Designing a minibinder against autolytic lysozyme

The starting design is a helical minibinder of 91 residues that lays its second helix across the target, autolytic lysozyme.

Target sequence: MGIITYSMKKDWNKKVSAHFSVYEFACSDKSDTVLVDSQLIEVLEQIRAHFGAPVHINSGYRTPAYNISIGGSPRSQHCKGTAADIWIKGVDPIRIALYVSSLPYFAKSGGIGYYSRAVLTSGFVHVDVRTTRSRWISKSGTKYISVANLMPTIRQGAKDAMNGASYAVTVLQRHLGVKADGIFGVNTKAKLIEYQKGHGLAADGICGPATWGSF

Starting binder sequence: MKNRKKELKKFLKKFEKLEKKVEKKYGGSGFDIEVIEPINYMNRNAKRLVRLPPGEFSKEDLEDFEDLKEEVKEMEKELKEEDLELEKEKQ

Structure prediction before any mutation:
């Protein structure tokens, strides 16, 4: 894992991986320097492969000055070259967020932020490869709530399926340490109840906002 | 590819007008990340296409250009719909 420095003058159309080029990560202030973390590129390629469609990057690297000018957090991972704000045409951003949440790297680390649809955008997901774990929903670009509300409420009978359902059952199963087959059955329910009892939650076998927020 | 590059330049002028309109309406509003950064994505992609030599447009580059044109049309439509909604709220 490492940060690579590129130059827009020299490298603008250089491939950093099979599906991504340097210019896609460039700061909007037209700075020549672009920072891109190799772990971030690996995550983006996994997302690209899973959804089978181009991943569009609204924002990659931001200089500290530009980041401040648009109201970004002073500690933004974009300023380190470790973050990308992404979307995929025709794919609901919550599905991207849930898929990223299911990746092993993101079980205990990484940032995932959900930014809902606005007038001029279909919404997007912030993904970063920080070593701590952070999840949030944006109220605006500069204001957000740290939450586990990115995940739907699920219970016995839920399936991760082709009907547009999420990967939420798999994500829960990984957090519980059970077989992550994407089927919320009796074993998943039993382990969830055990977890809830051990963490001061209502031990009802229902993974809702309180349970998601406890992981 | 001569006609393609001329078409790209016409598109960029149209896109620049749209960009200025959006920045005037939303710049500094606290929604810059949600609204302005997606426009910057379009800008970077459009500029990439202009920098390519005329004979180097792949099938994927042509698809990218068609997608950009569609995104601009969708953005124009959404701005028009919001302007109509604002007029209704004044009444």
């Amino acid at each position: 894992m490492g940060i690579i420095t590129y130059s827009m003058k020299k490298d603008w159309n250089k491939k950093v991986s099979a599906h991504f080029s340097v210019y896609e990560f460039a700061c909007s202030d037209k700075s020549d320097t672009v920072l891109v973390d190799s772990q971030l590129i690996e995550v983006l390629e996994q997302i690209r492969a899973h959804f089978g469609a181009p991943v569009h990057i609204n924002s990659g690297y931001r200089t500290p000055a530009y980041n401040i000018s648009i109201g970004g957090s002073p500690r933004s991972q974009h300023c380190k070259g470790t973050a990308a704000d992404i979307w995929i045409k025709g794919v609901d951003p919550i599905r991207i967020a849930l898929y990223v949440s299911s990746l092993p790297y993101f079980a205990k680390s990484g940032g995932i932020g959900y930014y809902s649809r606005a007038v001029l955008t279909s919404g997007f997901v912030h993904v970063d490869v920080r070593t701590t774990r952070s999840r949030w929903i944006s109220k605006s670009g500069t204001k957000y709530i740290s939450v586990a509300n990115l995940m739907p409420t699920i219970r016995q009978g839920a399936k991760d399926a082709m009907n547009g359902a999420s990967y939420a059952v798999t994500v829960l199963q990984r957090h519980l340490g059970v077989k992550a087959d994407g089927i919320f059955g009796v074993n998943t329910k039993a382990k969830l109840i055990e977890y809830q009892k051990g963490h001061g939650l209502a031990a009802d076998g229902i993974c809702g906002p309180a349970t998601w927020g406890s992981f | 590819m001569k006609n393609r590059k001329k078409e790209l330049k016409k598109f960029l002028k149209k896109f620049e007008k749209l960009e200025k309109k959006v920045e005037k309406k939303y710049g500094g509003s606290g929604f810059d990340i949600e609204v302005i950064e997606p426009i910057n994505y379009m800008n970077r992609n459009a500029k990439r296409l202009v920098r390519l030599p005329p004979g180097e447009f792949s099938k994927e580059d042509l698809e990218d250009f068609e997608d950009l044109k569609e995104e601009v049309k969708e953005m124009e439509k959404e701005l028009k719909e919001e302007d109509l909604e604002l007029e209704k709220e004044k009444q």

At one end of that helix, binder Asp32 and Ile33 rest against target Ile70, and Glu34 lies near target Tyr115. In the middle, binder Glu37, Asn40, Tyr41 and Arg44 make hydrogen bonds, and at the far end Arg48 and Arg51 meet target Trp12. The binder's first and third helices gather around target Leu120.

All structures and changes in binding described here come from computational prediction, not measurement. Each design is built from the best one so far, the incumbent, and compared with it.

1. E23R/E34R gives a predicted gain. Binder position 23, in the first helix, has no lasting contact with either side chain. In the second helix, Arg34 keeps the glutamate's contacts with target Tyr115 and Ser140, adds Ala118 and Phe124, and trades a hydrogen bond to the Gly141 backbone for one to the Arg117 backbone. Its own backbone also bonds to target Thr121. Arginine's reach and hydrogen-bond donors plausibly suit this site, though neither substitution is tested alone. Both carry forward in the new incumbent.

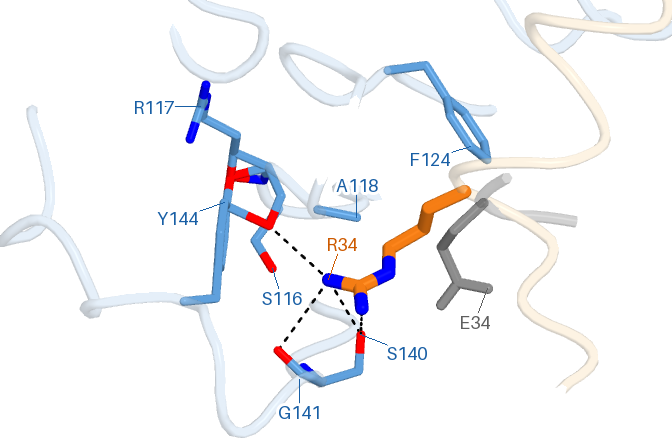
E34R near target Arg117, Ala118, Phe124 and Ser140, with the old side chain in gray, the new one in orange and target residues in blue. Here and below, any dashes link polar atoms that lie close in one sampled model; the text goes by what most predictions agree on, which may be fewer bonds.

2. F31Y/L86N leaves predicted binding about the same. Near the start of the binder's second helix, Tyr31 leans on target Ile70 as the phenylalanine does, and its hydroxyl finds no evident partner. Position 86, in the third helix, makes no consistent contact before or after. The incumbent stays.

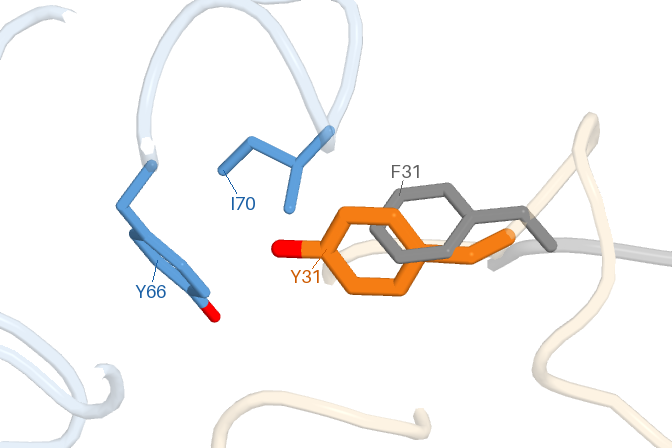
F31Y beside target Tyr66 and Ile70.

3. F31V/E37R is predicted to impair binding severely, and the binder can no longer be placed reliably. Valine removes the ring that meets target Ile70. In the incumbent, binder Glu37 sits against target Asn58, Ser59 and Asp85 and forms a salt bridge with Arg62. An arginine might suit Asp85, but it would face a like charge in Arg62. That is a plausible cause, although the two substitutions cannot be separated.

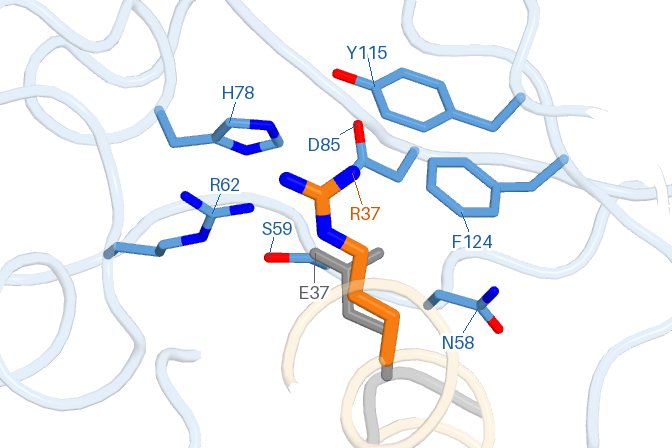
E37R among target Asn58, Ser59, Arg62 and Asp85.

4. R44E/K47F brings a large predicted loss, with no dependable pose. Binder Arg44, midway along the second helix, hydrogen-bonds to target Ser28 and the backbone of Ile57 and Asn58. Glutamate cannot donate such bonds. Replacing binder Lys47 removes a positive charge close to target Lys30, but any relief this offers does not rescue the design.

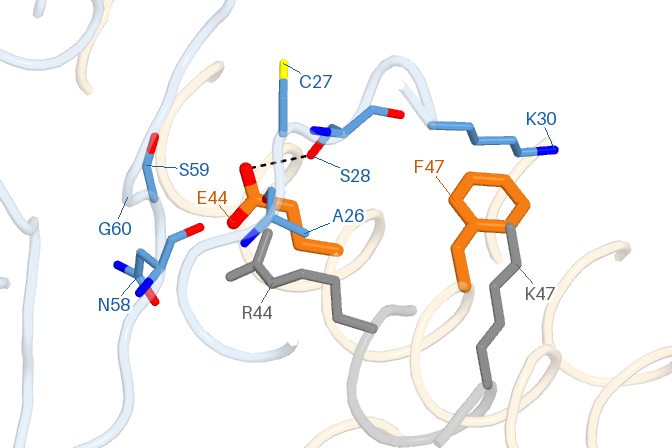
R44E/K47F near target Ser28, Lys30 and Asn58.

5. R34M/R44Y scores far below the incumbent, and the binder's placement is uncertain. Methionine could supply some of binder Arg34's nonpolar contact with target Tyr115 and Phe124, but not its hydrogen bond to the Arg117 backbone. Tyrosine at 44 puts a rigid ring and a lone hydroxyl where a flexible arginine reaches the target backbone. Either change could be responsible.

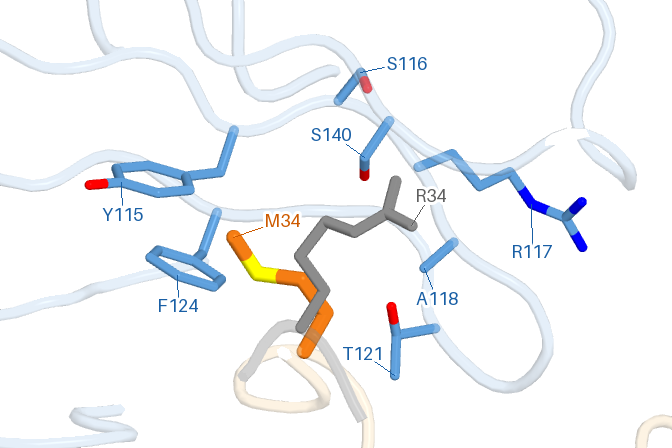
R34M laid onto the incumbent's pose, near target Tyr115, Arg117 and Phe124.

6. For R34N/R51F, the predicted effect is strongly negative. The shorter binder Asn34 still touches target Tyr115 and Ala118, but loses Phe124, Ser140 and the hydrogen bonds to Arg117 and Thr121. At the far end of the helix, Phe51 only grazes target Trp12, against which the arginine rests. An aromatic ring does not automatically make a better neighbour for tryptophan. Both ends lose contact, so the cost may be shared.

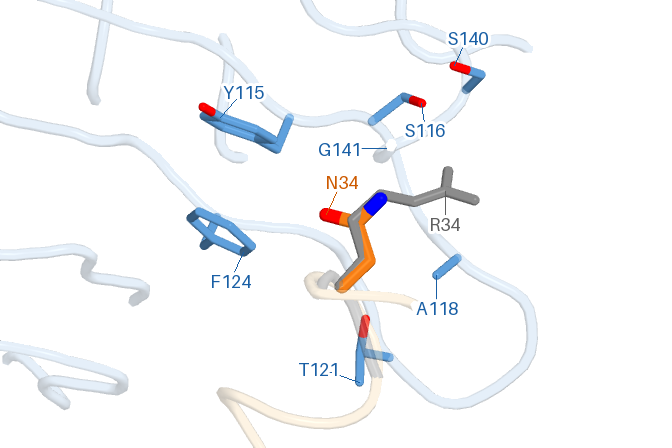
R34N near target Tyr115, Ala118, Phe124 and Ser140.

7. Y41L/E78Q produces a predicted loss. Binder Leu41 stays against target Ile57, Asn58 and Trp87, but gives up the tyrosine's contact and hydrogen bond with His56. In the third helix, Gln78 touches target Val119 and Leu120, without the glutamate's salt bridge to Arg117 or its bond to the Leu120 backbone. Nonpolar contact largely survives while polar links disappear, which may explain the result.

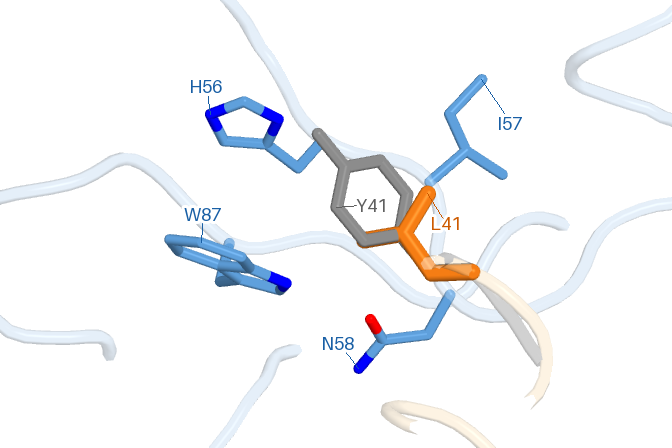
Y41L beside target His56, Ile57, Asn58 and Trp87.

8. R44M/M75G scores below the incumbent. Binder Met44 settles against target Ala26, making none of the arginine's hydrogen bonds. In the third helix, Gly75 has almost none of the methionine's contact with target Leu120, and glycine also tends to destabilize helices. Nearby, binder Glu78 loses its salt bridge to target Arg117. Both substitutions are plausible contributors.

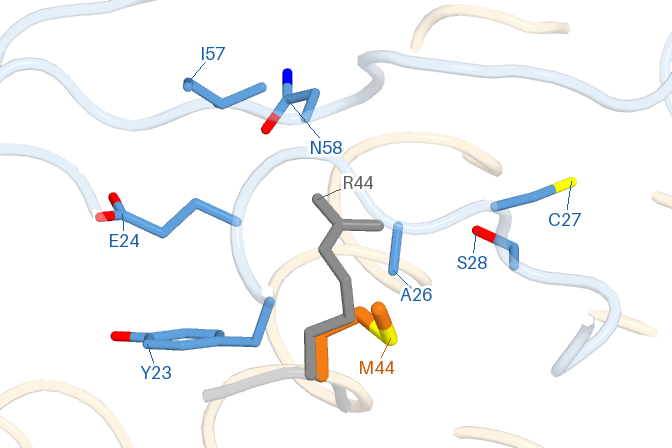
R44M near target Ala26, Ser28, Ile57 and Asn58.

9. E82K is predicted to improve binding. In the binder's third helix, Glu82 only brushes target Val119, whereas Lys82 lies against it, presumably using its longer hydrocarbon stretch. The gain belongs to this substitution, but the contacts explain it only partly, since no salt bridge appears and binder Arg34, Pro38 and Tyr41 each shed an interaction. This design becomes the incumbent.

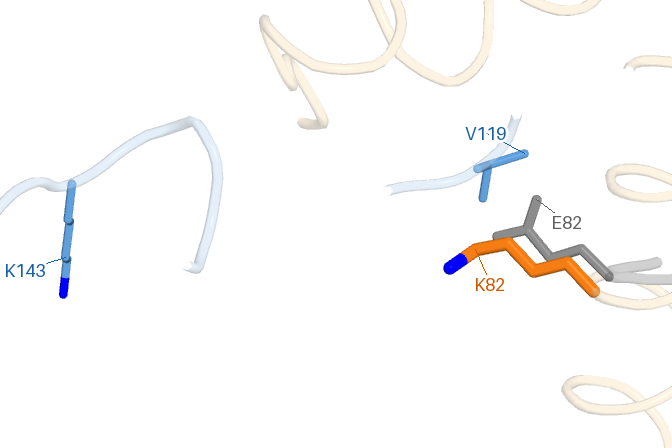
E82K near target Val119 and Lys143.

10. N40D/R44W causes a large predicted loss and leaves no trustworthy pose. In the incumbent, binder Asn40 hydrogen-bonds to target Ser28 and Tyr66, while Arg44, a helical turn away, touches Tyr23 and bonds to the backbone of Ile57 and Asn58. Aspartate keeps the shape of asparagine but adds a charge. Bulky tryptophan seems the more disruptive change, as it is unlikely to reproduce arginine's bonding geometry.

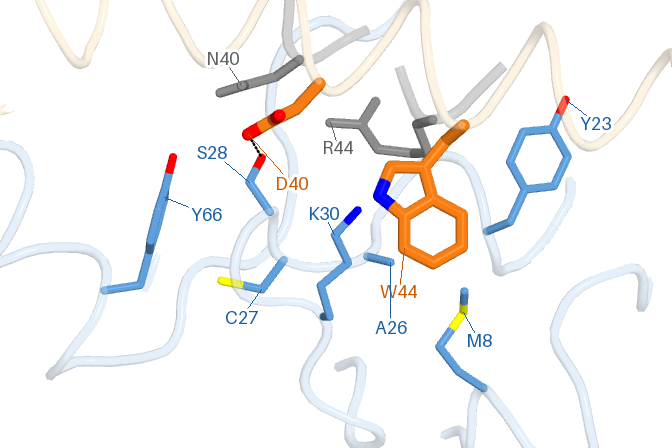
N40D/R44W near target Tyr23, Ser28, Lys30 and Tyr66.

11. D32E/Y41H scores far below the incumbent. Early in the second helix, binder Asp32 has only a marginal contact with target Ser140, and Glu32 has no persistent one. Binder His41 touches target His56 and Ile57 and bonds to the Ile57 backbone, but loses Asn58, Trp87 and the hydrogen bond to His56. As with leucine, a smaller side chain seems to do only part of tyrosine's job, though both replacements come with a second substitution.

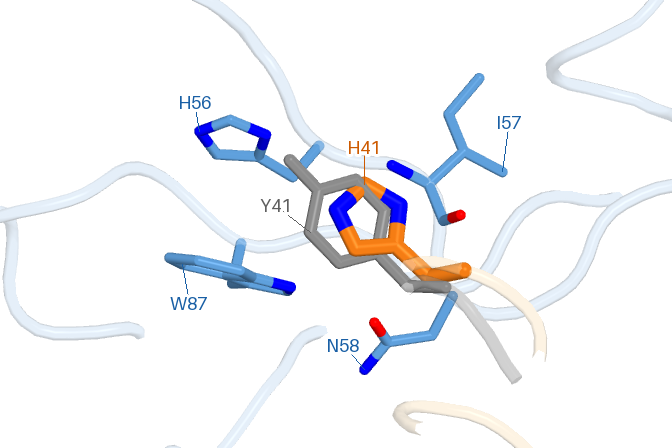
Y41H among target His56, Ile57, Asn58 and Trp87.

12. R44E alone has a strongly negative predicted effect, and no reliable pose emerges. This isolates binder Arg44: reversing its charge is enough to undo the modelled complex. The backbone carbonyls of target Ile57 and Asn58 are the likely partners of its guanidinium group, and a carboxylate would repel them. Missing hydrogen-bond donors in the right geometry could also account for the poorer results with methionine, tyrosine and tryptophan.

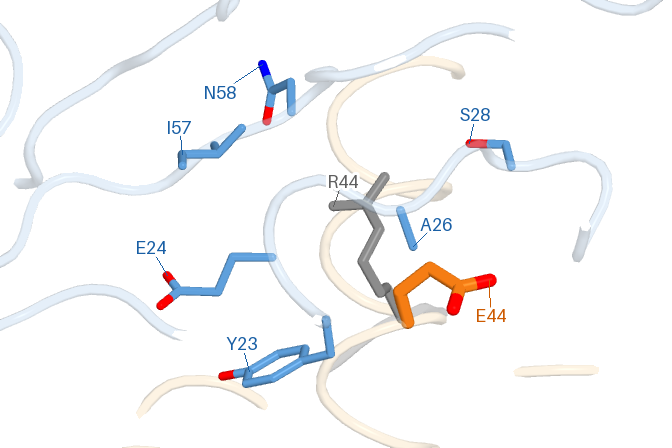
R44E laid onto the incumbent's pose, near target Tyr23, Ser28, Ile57 and Asn58.

13. R34A/N40D is predicted to impair binding. Binder Ala34 touches only target Phe124, abandoning the arginine's contacts with Tyr115, Ala118 and Ser140 and its hydrogen bonds to Ser116 and the backbone of Arg117 and Lys139. Binder Asp40 keeps the asparagine's bonds to target Ser28 and Tyr66. That points toward position 34 as the source of the loss, although a cost from the new charge at 40 remains possible.

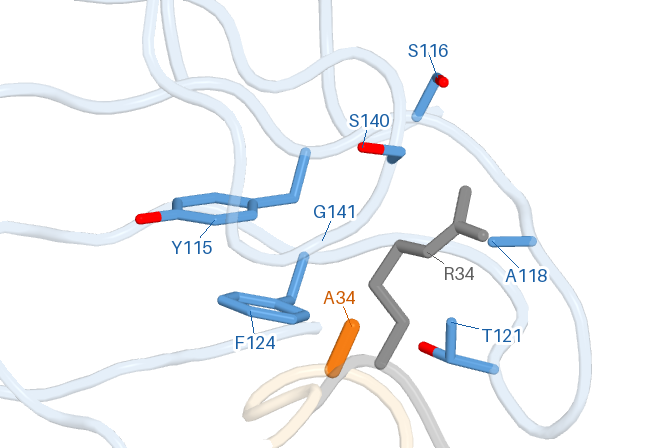
R34A near target Tyr115, Ser116, Phe124 and Ser140.

14. With E37N/R48I, the predicted loss is large and the binder finds no convincing position. Asparagine at binder position 37 is shorter and neutral, so it cannot keep the salt bridge to target Arg62. Farther along the helix, Arg48 lies against target Trp12 and Tyr23 and hydrogen-bonds to the latter, a bond isoleucine cannot make. Which loss matters more is unresolved.

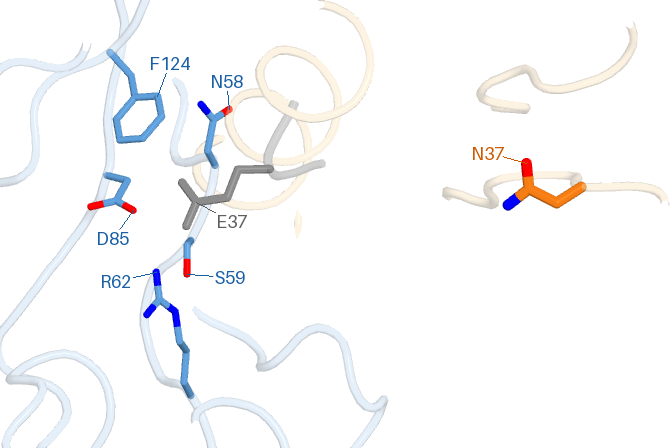
E37N laid onto the incumbent's pose, near target Ser59, Arg62 and Asp85.

15. D32Y/E78D scores above the incumbent. Binder Tyr32 replaces a faint contact with target Ser140 by resting against Ile70, which Ile33 now also touches, while Phe31 shifts from Ile70 to target Thr142. The shorter binder Asp78 keeps contact with target Leu120 but loses Val119, the backbone hydrogen bond and the salt bridge to Arg117. Better nonpolar coverage of Ile70 plausibly outweighs these losses, though neither substitution is isolated. Glu78's polar links, also lost in design 7, thus appear dispensable. Both substitutions carry forward.

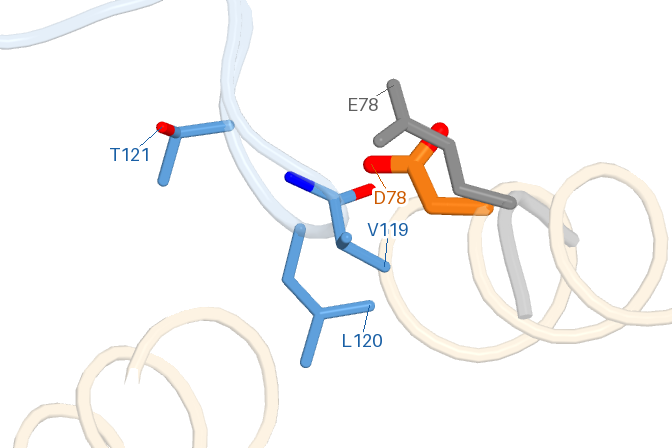
E78D near target Val119, Leu120 and Thr121, with the previous binder laid onto the new pose.

Design 15 is the overall best and carries E23R/D32Y/E34R/E78D/E82K. It scores far above the starting design, and its interface is predicted with confidence.

Final binder sequence: MKNRKKELKKFLKKFEKLEKKVRKKYGGSGFYIRVIEPINYMNRNAKRLVRLPPGEFSKEDLEDFEDLKEEVKEMEKDLKEKDLELEKEKQ

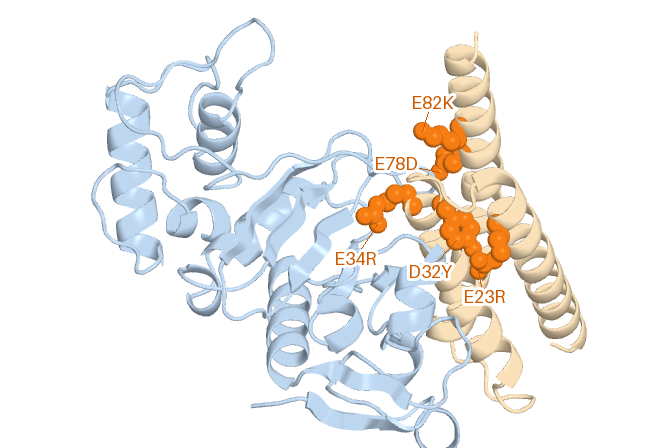
The final complex, with the target in pale blue, the binder in pale orange and side chains that differ from the start as orange spheres.

Against this target, the predictions favor a helix with a hydrogen-bonding middle and nonpolar contacts at both ends. The firmest preference is for binder Arg44, donating hydrogen bonds to the backbone of target Ile57 and Asn58. Paired substitutions also support a long arginine at binder position 34 beside target Tyr115 and Phe124, Glu37 opposite target Arg62, and Tyr41 spanning target His56 and Trp87. They suggest keeping binder Arg48 and Arg51 against target Trp12, while either Asn or Asp at 40 can bond to target Ser28 and Tyr66.

At the edges, the predictions favor nonpolar surface against target Ile70, as binder Tyr32 and Ile33 provide, and continued contact between the third helix and target Leu120. Lysine is preferred to glutamate at binder position 82, although its Val119 contact does not persist in the final model. The changes to avoid are an acidic side chain at 44 and, less certainly, other replacements there, loss of the negative charge at 37, and smaller side chains at 34 or 41.